Student: What kind of surface does this binder cover?

Tutor: A patch on the helicase C-terminal domain of zebrafish DDX46, a probable ATP-dependent RNA helicase. Helices, loops and a strand present nonpolar side chains and exposed backbone, along with aspartates and lysines. All structures and binding effects here are computed, with nothing measured.

Student: The target sequence is: DVEQHVIVIEEEKKFLKLLEILGHYQEKGSVIIFVDKQEHADGLLKDLMKASYPCMSLHGGIDQYDRDSIINDFKNGACRLLVATSVAARGLDVKQLILVVNYSCPNHYEDYVHRAGRTGRAGNKGYAYTFITEGQARYSGDILKALELSGSSVPAELEQLW

The starting minibinder, 75 residues long, is: QRKFSEEQLRRALIHVKRRFGPDLKKYFIEKYKTADEDEKEKIKKVLEILDSGKIEKLNYKELEELYKNFAKVFQ

Predicted starting complex, target first:
Amino acid sequence: DVEQHVIVIEEEKKFLKLLEILGHYQEKGSVIIFVDKQEHADGLLKDLMKASYPCMSLHGGIDQYDRDSIINDFKNGACRLLVATSVAARGLDVKQLILVVNYSCPNHYEDYVHRAGRTGRAGNKGYAYTFITEGQARYSGDILKALELSGSSVPAELEQLW
Amino acid sequence: QRKFSEEQLRRALIHVKRRFGPDLKKYFIEKYKTADEDEKEKIKKVLEILDSGKIEKLNYKELEELYKNFAKVFQ
């Protein structure tokens, strides 16, 4: 059961919008933020640290021992904010995860479903926010498909972008 | 208001050290060269933590101070 939001937004405005979203959700549970590349994960980690949001990153550039430690810390709540690539976070199962933010737009239906599926588990309410730019209109159809198949409303801005 | 537990700060700082330790060290070594005596003492403590990895032994106040120092590097 996931409440899904899609925000059409310029790249340079994403970070401030992320901080607004985090302000509403972070005290309620754990948060995962998806990015498309490992350097973007580490970059966003730095920006979040500057904004006083302690967090960790998880991506292919992190060795296995550290990866296992990060996953354990996220599961037990010692880390409640994680910036990750989809591949690195595949299959991550965290009961207290309340919010998924697709900071980088998923580029196909299956990626969207895997990312959004990290929240709203075991009868708990979850939330997913997806950022999409006007230059990413080619991805809007797959996101719209995912919303329709899940029974979620489709925002007018996303339909117009399609 | 305190947003984050001692444990959350400690784990985040250990991660940042693991990811960016060399960049952090380079920054503080350069800053040390031009710092006054009070700032040199603060930088010396940060450099000792970066070399020894004793973040797990810091109390909450020390973790907050370390966090502020690490965050300055990312400006």
């Amino acid at each position: 059961d996931v409440e899904q939001h899609v925000i059409v937004i310029e790249e340079e405005k994403k970070f401030l919008k992320l901080l607004e979203i985090l302000g509403h959700y972070q005290e309620k549970g754990s948060v995962i933020i998806f990015v498309d590349k490992q350097e973007h994960a580490d970059g966003l980690l730095k920006d979040l640290m500057k904004a006083s949001y302690p967090c960790m990153s998880l991506h292919g550039g992190i060795d296995q021992y550290d990866r296992d430690s990060i996953i354990n810390d996220f599961k037990n709540g010692a880390c409640r904010l994680l910036v990750a690539t989809s591949v690195a976070a595949r299959g991550l199962d965290v009961k207290q995860l309340i919010l998924v933010v697709n900071y980088s737009c998923p580029n196909h239906y299956e990626d969207y479903v895997h990312r959004a599926g990290r929240t709203g588990r075991a009868g708990n309410k979850g939330y997913a926010y997806t950022f999409i730019t006007e230059g990413q209109a080619r991805y809007s159809g797959d996101i719209l498909k995912a919303l329709e198949l899940s029974g979620s409303s489709v925002p007018a801005e996303l339909e117009q972008l399609w | 208001q305190r947003k984050f537990s001692e444990e959350q700060l400690r784990r985040a700082l250990i991660h940042v050290k693991r990811r960016f330790g060399p960049d952090l060290k380079k920054y503080f070594i350069e800053k040390y060269k031009t710092a006054d005596e009070d700032e040199k003492e603060k930088i010396k403590k940060v450099l000792e933590i970066l070399d020894s990895g004793k973040i797990e032994k810091l109390n909450y106040k020390e973790l907050e101070e370390l966090y502020k120092n690490f965050a300055k590097v990312f400006q």

What do the first trial's mutations, F4Y and E7Y, do?

Tutor: They come out level with the start in the prediction, so it remains the running best. In the binder's opening loop, Tyr4 hydrogen-bonds to the backbone of target Ser52 and keeps Phe4's contact with Pro54, but loses Tyr53. On helix 1, Tyr7 rests against target Ala78, which Glu7 only grazes.

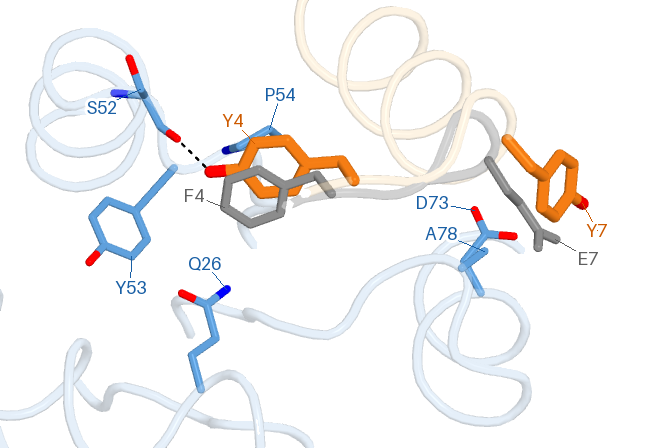
F4Y and E7Y near target Ser52, Pro54 and Ala78, with old side chains gray, new ones orange and target residues blue. In every panel, a dashed line is a polar contact in that particular model; some don't hold up in repeat predictions, and the text doesn't count them.

Student: What about E7Q with R18I?

Tutor: That pair comes out behind in the prediction. Binder Gln7 meets target Ala78, while Ile18, on helix 1, replaces arginine's salt bridge to target Asp66 with simple contact. Binder His15 also shifts from target Ser57 toward Ser69 and Asp73. Neither mutation can be blamed alone.

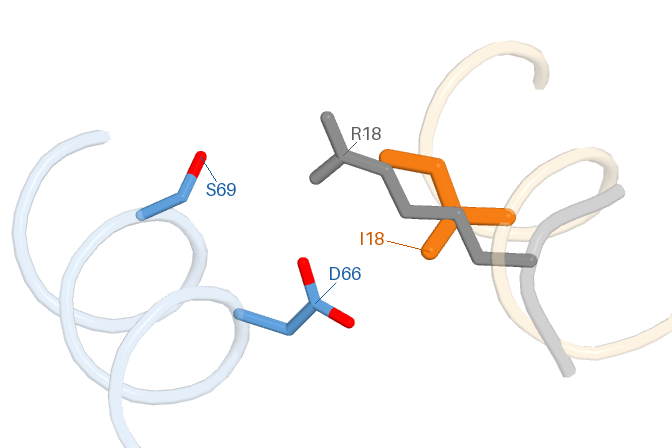
R18I beside target Asp66 and Ser69.

Student: And R11K with R18M?

Tutor: The prediction is a tie. On helix 1, Lys11 preserves arginine's salt bridge to target Asp73 and adds contact with Met56 and Ala78. Binder Met18 touches target Asp66 without a charge pair, which suggests that bridge is dispensable.

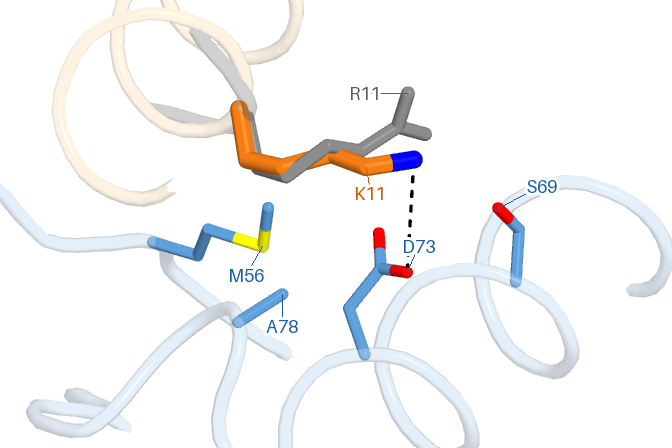
R11K among target Met56, Asp73 and Ala78.

Student: How do K3V and H15L fare?

Tutor: They come out far behind in the prediction. On helix 1, Leu15 retains histidine's contacts with target Met56 and Ile70, but cannot form its hydrogen bonds to Ser57. In the binder's loop, Val3 only brushes the target, where Lys3 has no lasting contact. Losing the polar ring is therefore the likelier cause.

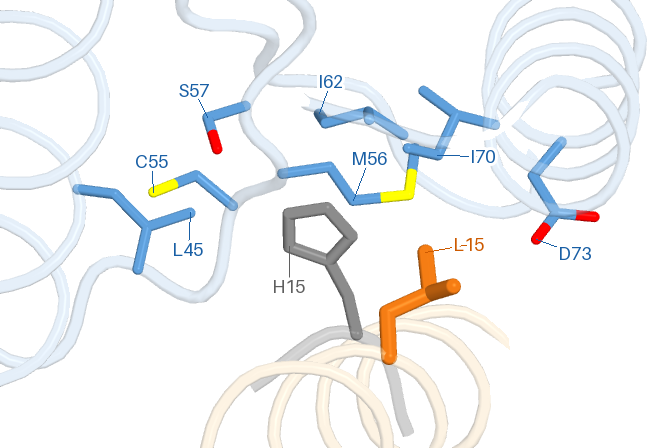
H15L near target Met56, Ser57 and Ile70.

Student: What happens with A12W and L13P?

Tutor: The prediction puts them far behind, and the binder cannot be placed reliably. Beforehand, binder Ala12 lies against target Pro54, and binder Leu13 skims target Met49. Tryptophan may be too bulky, and proline may disrupt helix 1, but there are no trustworthy new contacts to check.

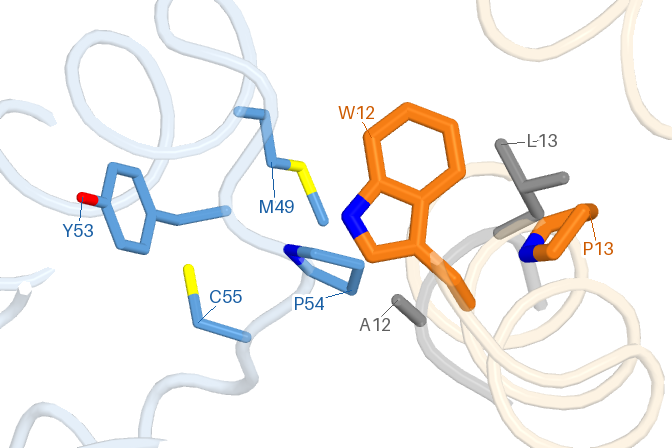
A12W and L13P with target Met49, Pro54 and Cys55.

Student: What about A12S with Y67H?

Tutor: This pair comes out ahead in the prediction and becomes the running best. Binder Ser12 keeps alanine's contact with target Pro54 and adds a hydrogen bond to the Cys55 backbone. A small hydroxyl plausibly satisfies exposed backbone without crowding it. On helix 3, His67 retains tyrosine's bond to the backbone of target Met49, but gives up Tyr53 and Pro54. Binder Arg18 also gains a hydrogen bond to target Ser69. The credit cannot be divided, and both mutations carry forward.

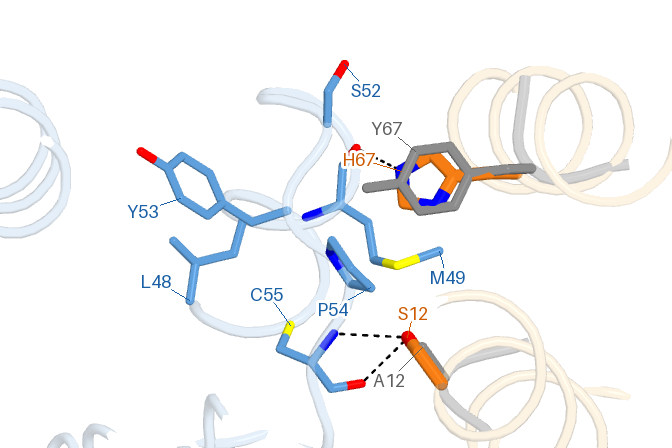
Y67H and A12S around target Met49, Ser52, Pro54 and Cys55.

Student: On that design, what do R11H and F74V do?

Tutor: They fall far behind in the prediction. Binder His11 has a hydrogen bond to target Asp73 in place of the salt bridge. On helix 3, Val74 still meets target Lys46 and Lys50 but loses phenylalanine's contact with Met49. Valine may be too short to cover that nonpolar surface, though either mutation could contribute.

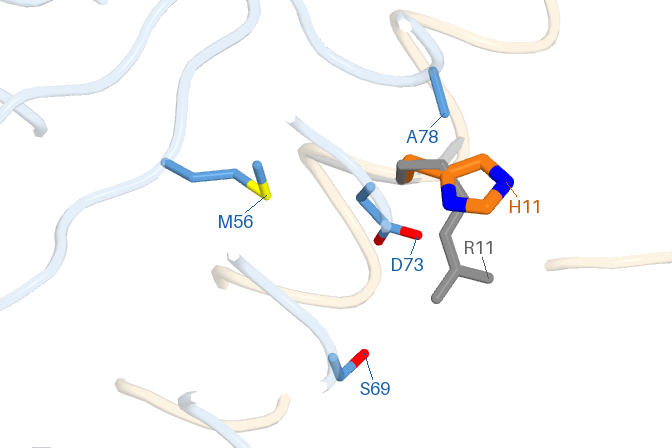
R11H beside target Asp73 and Ala78.

Student: How does the trial with A71K and F74Y go?

Tutor: It comes out far behind in the prediction. Binder Tyr74 keeps phenylalanine's contacts. Nearby on helix 3, Lys71 meets target Lys50 and hydrogen-bonds to Ser52, whereas alanine hardly reaches the target. However, binder His67 and Arg18 lose their hydrogen bonds, and binder Leu9 leaves target Pro54. Perhaps the added bulk shifts the binder.

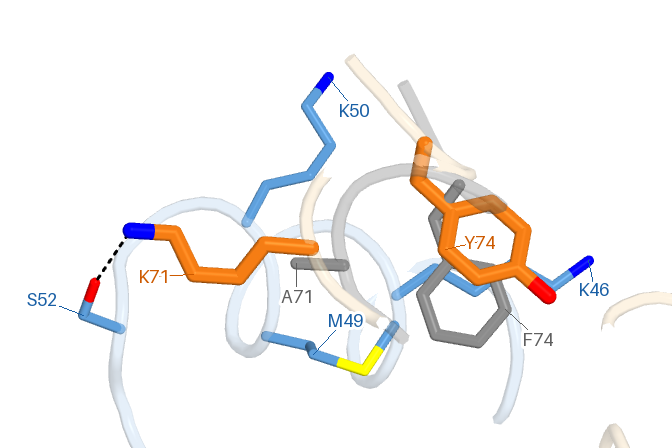
F74Y and A71K near target Lys46, Met49, Lys50 and Ser52.

Student: And R11I with V16Y?

Tutor: They draw level with the running best in the prediction. Binder Ile11 loses the salt bridge but lies against target Asp73, Ala78 and Cys79. On helix 1, Tyr16 extends valine's contact with target Met49 to Leu45. The added nonpolar contact may offset the lost bridge and the bonds to target backbone that binder Ser12 and His15 give up.

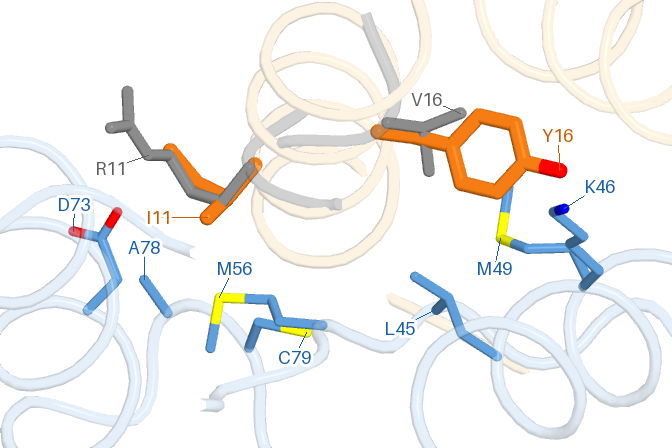
R11I and V16Y with target Leu45, Met49, Asp73, Ala78 and Cys79.

Student: What comes of F20G and F74W?

Tutor: In the prediction, they land far behind. Phe20, on helix 1, spans target Asp42, Leu45 and Lys46, and glycine leaves that surface uncovered while also tending to loosen helices. Binder Trp74 keeps target Lys46 and Met49 but loses Lys50, and binder His67 loses its hydrogen bond. The missing ring is a plausible cause, though not an isolated one.

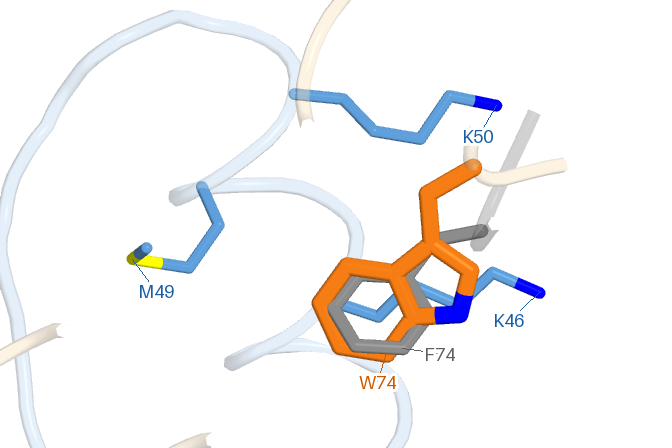
F74W beside target Lys46, Met49 and Lys50.

Student: What about F4W with A71F?

Tutor: That design comes out far behind in the prediction. Binder Trp4 keeps target Tyr53 and Pro54 and adds Gln26 and Leu81, while binder Phe71 makes fuller contact with target Lys50 than alanine does. These contacts don't explain the setback.

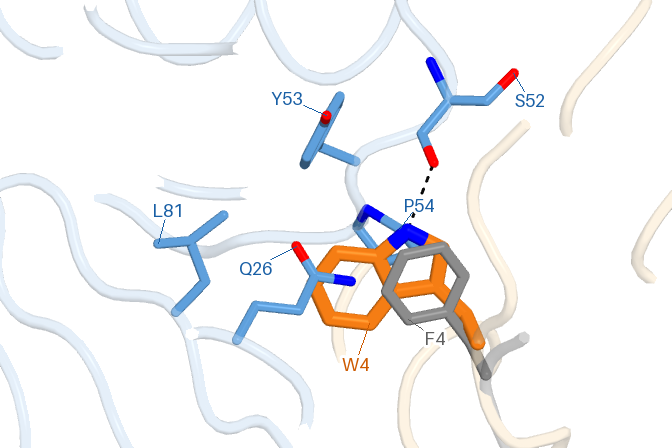
F4W among target Gln26, Tyr53, Pro54 and Leu81.

Student: How do R19L and H67L do?

Tutor: The prediction places them behind the running best. On helix 1, Leu19 loses arginine's salt bridge to target Asp42 and scarcely reaches the surface. Binder Leu67 still meets target Met49 and Ser52, but without histidine's bond to the backbone. Removing both polar links with little in return may be the cost.

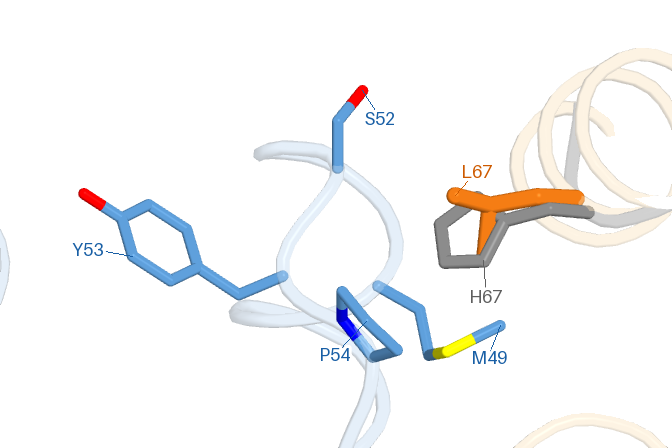
H67L near target Met49 and Ser52.

Student: And R11V with F20I?

Tutor: They come out far behind in the prediction. Binder Val11 trades the salt bridge for the same neighbours that Ile11 has in the tied R11I trial. That points toward binder Ile20, which holds none of phenylalanine's contacts with target Asp42, Leu45 and Lys46. Being nonpolar seems insufficient there without the ring's reach.

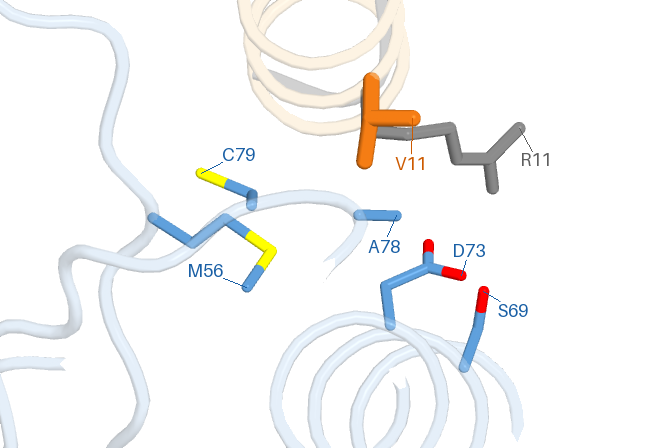
R11V beside target Asp73, Ala78 and Cys79.

Student: What do R18D and H67F give?

Tutor: A design that comes out behind in the prediction. Binder Asp18 loses arginine's hydrogen bond to target Ser69 and finds no stable partner, possibly because target Asp66 repels it. Binder Phe67 exchanges histidine's bond to target Met49 for added contact with Tyr53 and Pro54.

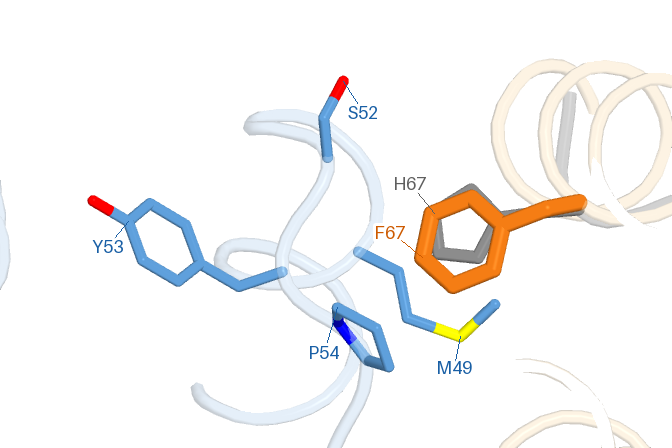
H67F with target Met49, Ser52, Tyr53 and Pro54.

Student: Where do F4V and H15N end up?

Tutor: Far behind the running best in the prediction. Binder Val4 keeps target Pro54 but loses Tyr53. Binder Asn15 still touches target Met56 and bonds to the Ser57 backbone, yet gives up Ile70 and the bond to the Ser57 side chain. Both replacements are smaller than the rings they displace, so thinner coverage at either site could be responsible.

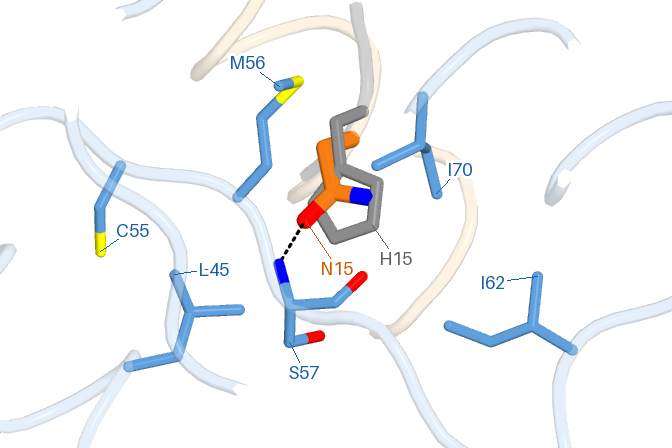
H15N near target Met56, Ser57 and Ile70.

Student: What if H67F comes with R19Q?

Tutor: Then the prediction is about even, and the running best stays. Binder Gln19 gives up the bridge to target Asp42 but touches Ile62 and hydrogen-bonds to Asp66. Binder Phe67 makes the same contacts as it does alongside R18D. This hints that R18D is the liability there, although R19Q could be compensating here.

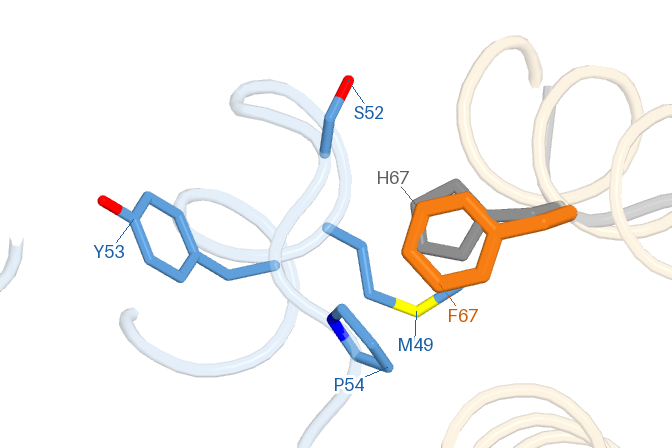
H67F near target Met49, Ser52, Tyr53 and Pro54.

Student: How do R18L and F20V fare?

Tutor: They come out far behind in the prediction. Binder Leu18 swaps the hydrogen bond to target Ser69 for contact with Asp66. Binder Val20 reaches only target Lys46, losing Asp42 and Leu45, and binder His67 loses its bond to the target backbone. Every trial that removes binder Phe20 fares this poorly, which suggests the ring matters, though none changes it alone.

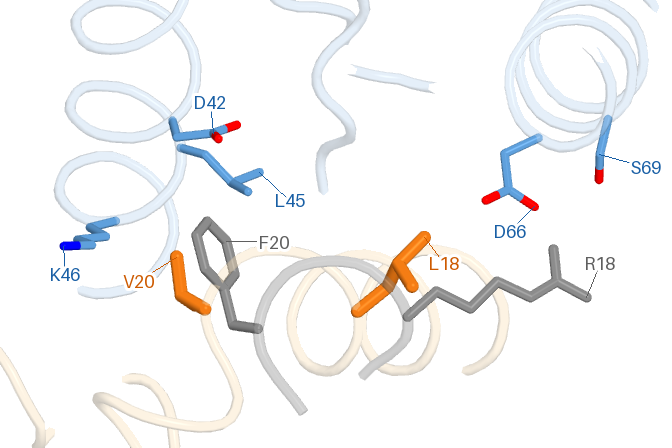
F20V and R18L with target Asp42, Leu45, Lys46, Asp66 and Ser69.

Student: And D23E with V73A?

Tutor: They come out ahead in the prediction, and both carry forward into a new running best. On helix 1, Glu23 forms a salt bridge to target Lys46, whereas Asp23 has no lasting contact. The extra methylene probably supplies the reach. Neither valine nor alanine at binder position 73 stays in touch with the target, though V73A could act indirectly. Binder Arg19 also gains a bond to the backbone of target Gly61, while binder His15 loses contacts with target Ser57.

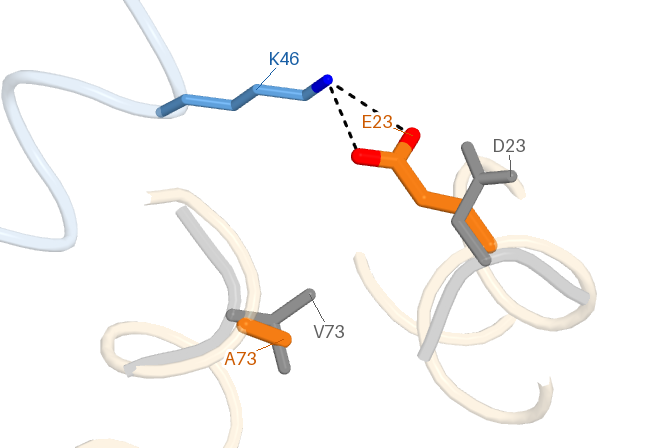
D23E and V73A with target Lys46.

Student: Which design is the best overall?

Tutor: That one, with A12S, D23E, Y67H and V73A. It comes out ahead of the start in the prediction, and its interface is modelled with confidence. Its sequence is: QRKFSEEQLRRSLIHVKRRFGPELKKYFIEKYKTADEDEKEKIKKVLEILDSGKIEKLNYKELEELHKNFAKAFQ

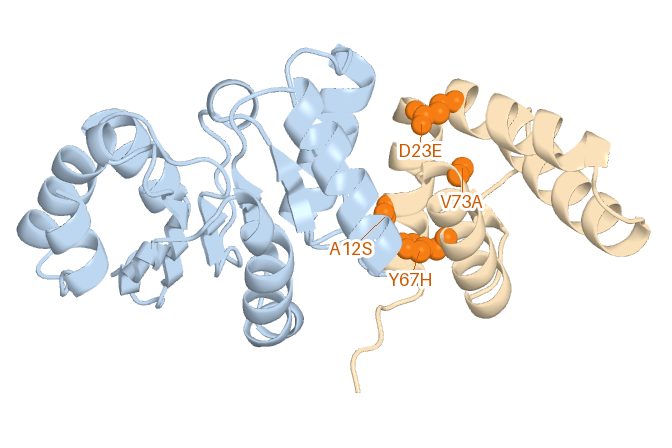
The whole final complex, with the target pale blue, the binder pale orange and the side chains that differ from the start as orange spheres.

Student: So what does this target want from a binder?

Tutor: The predictions favor rings over its nonpolar surface: binder Phe20 across target Asp42, Leu45 and Lys46, binder Phe74 on target Lys46 and Met49, and binder Phe4 on target Tyr53 and Pro54. At binder position 15 they favor histidine, which covers target Met56 and Ile70 while also hydrogen-bonding.

Exposed backbone appears to suit compact donors, with binder Ser12 bonding to target Cys55 and binder His67 to target Met49. Long charged side chains complete the interface: binder Arg11, Arg19 and Glu23 pair with target Asp73, Asp42 and Lys46, respectively. Either arginine can be replaced in a design that ties, so those two bridges look negotiable.

The predictions disfavor shrinking binder positions 15, 20 or 74, adding bulk at 12 or 71, putting proline in helix 1, and placing an acid at 18. Since every trial pairs two mutations, each of these preferences remains an inference.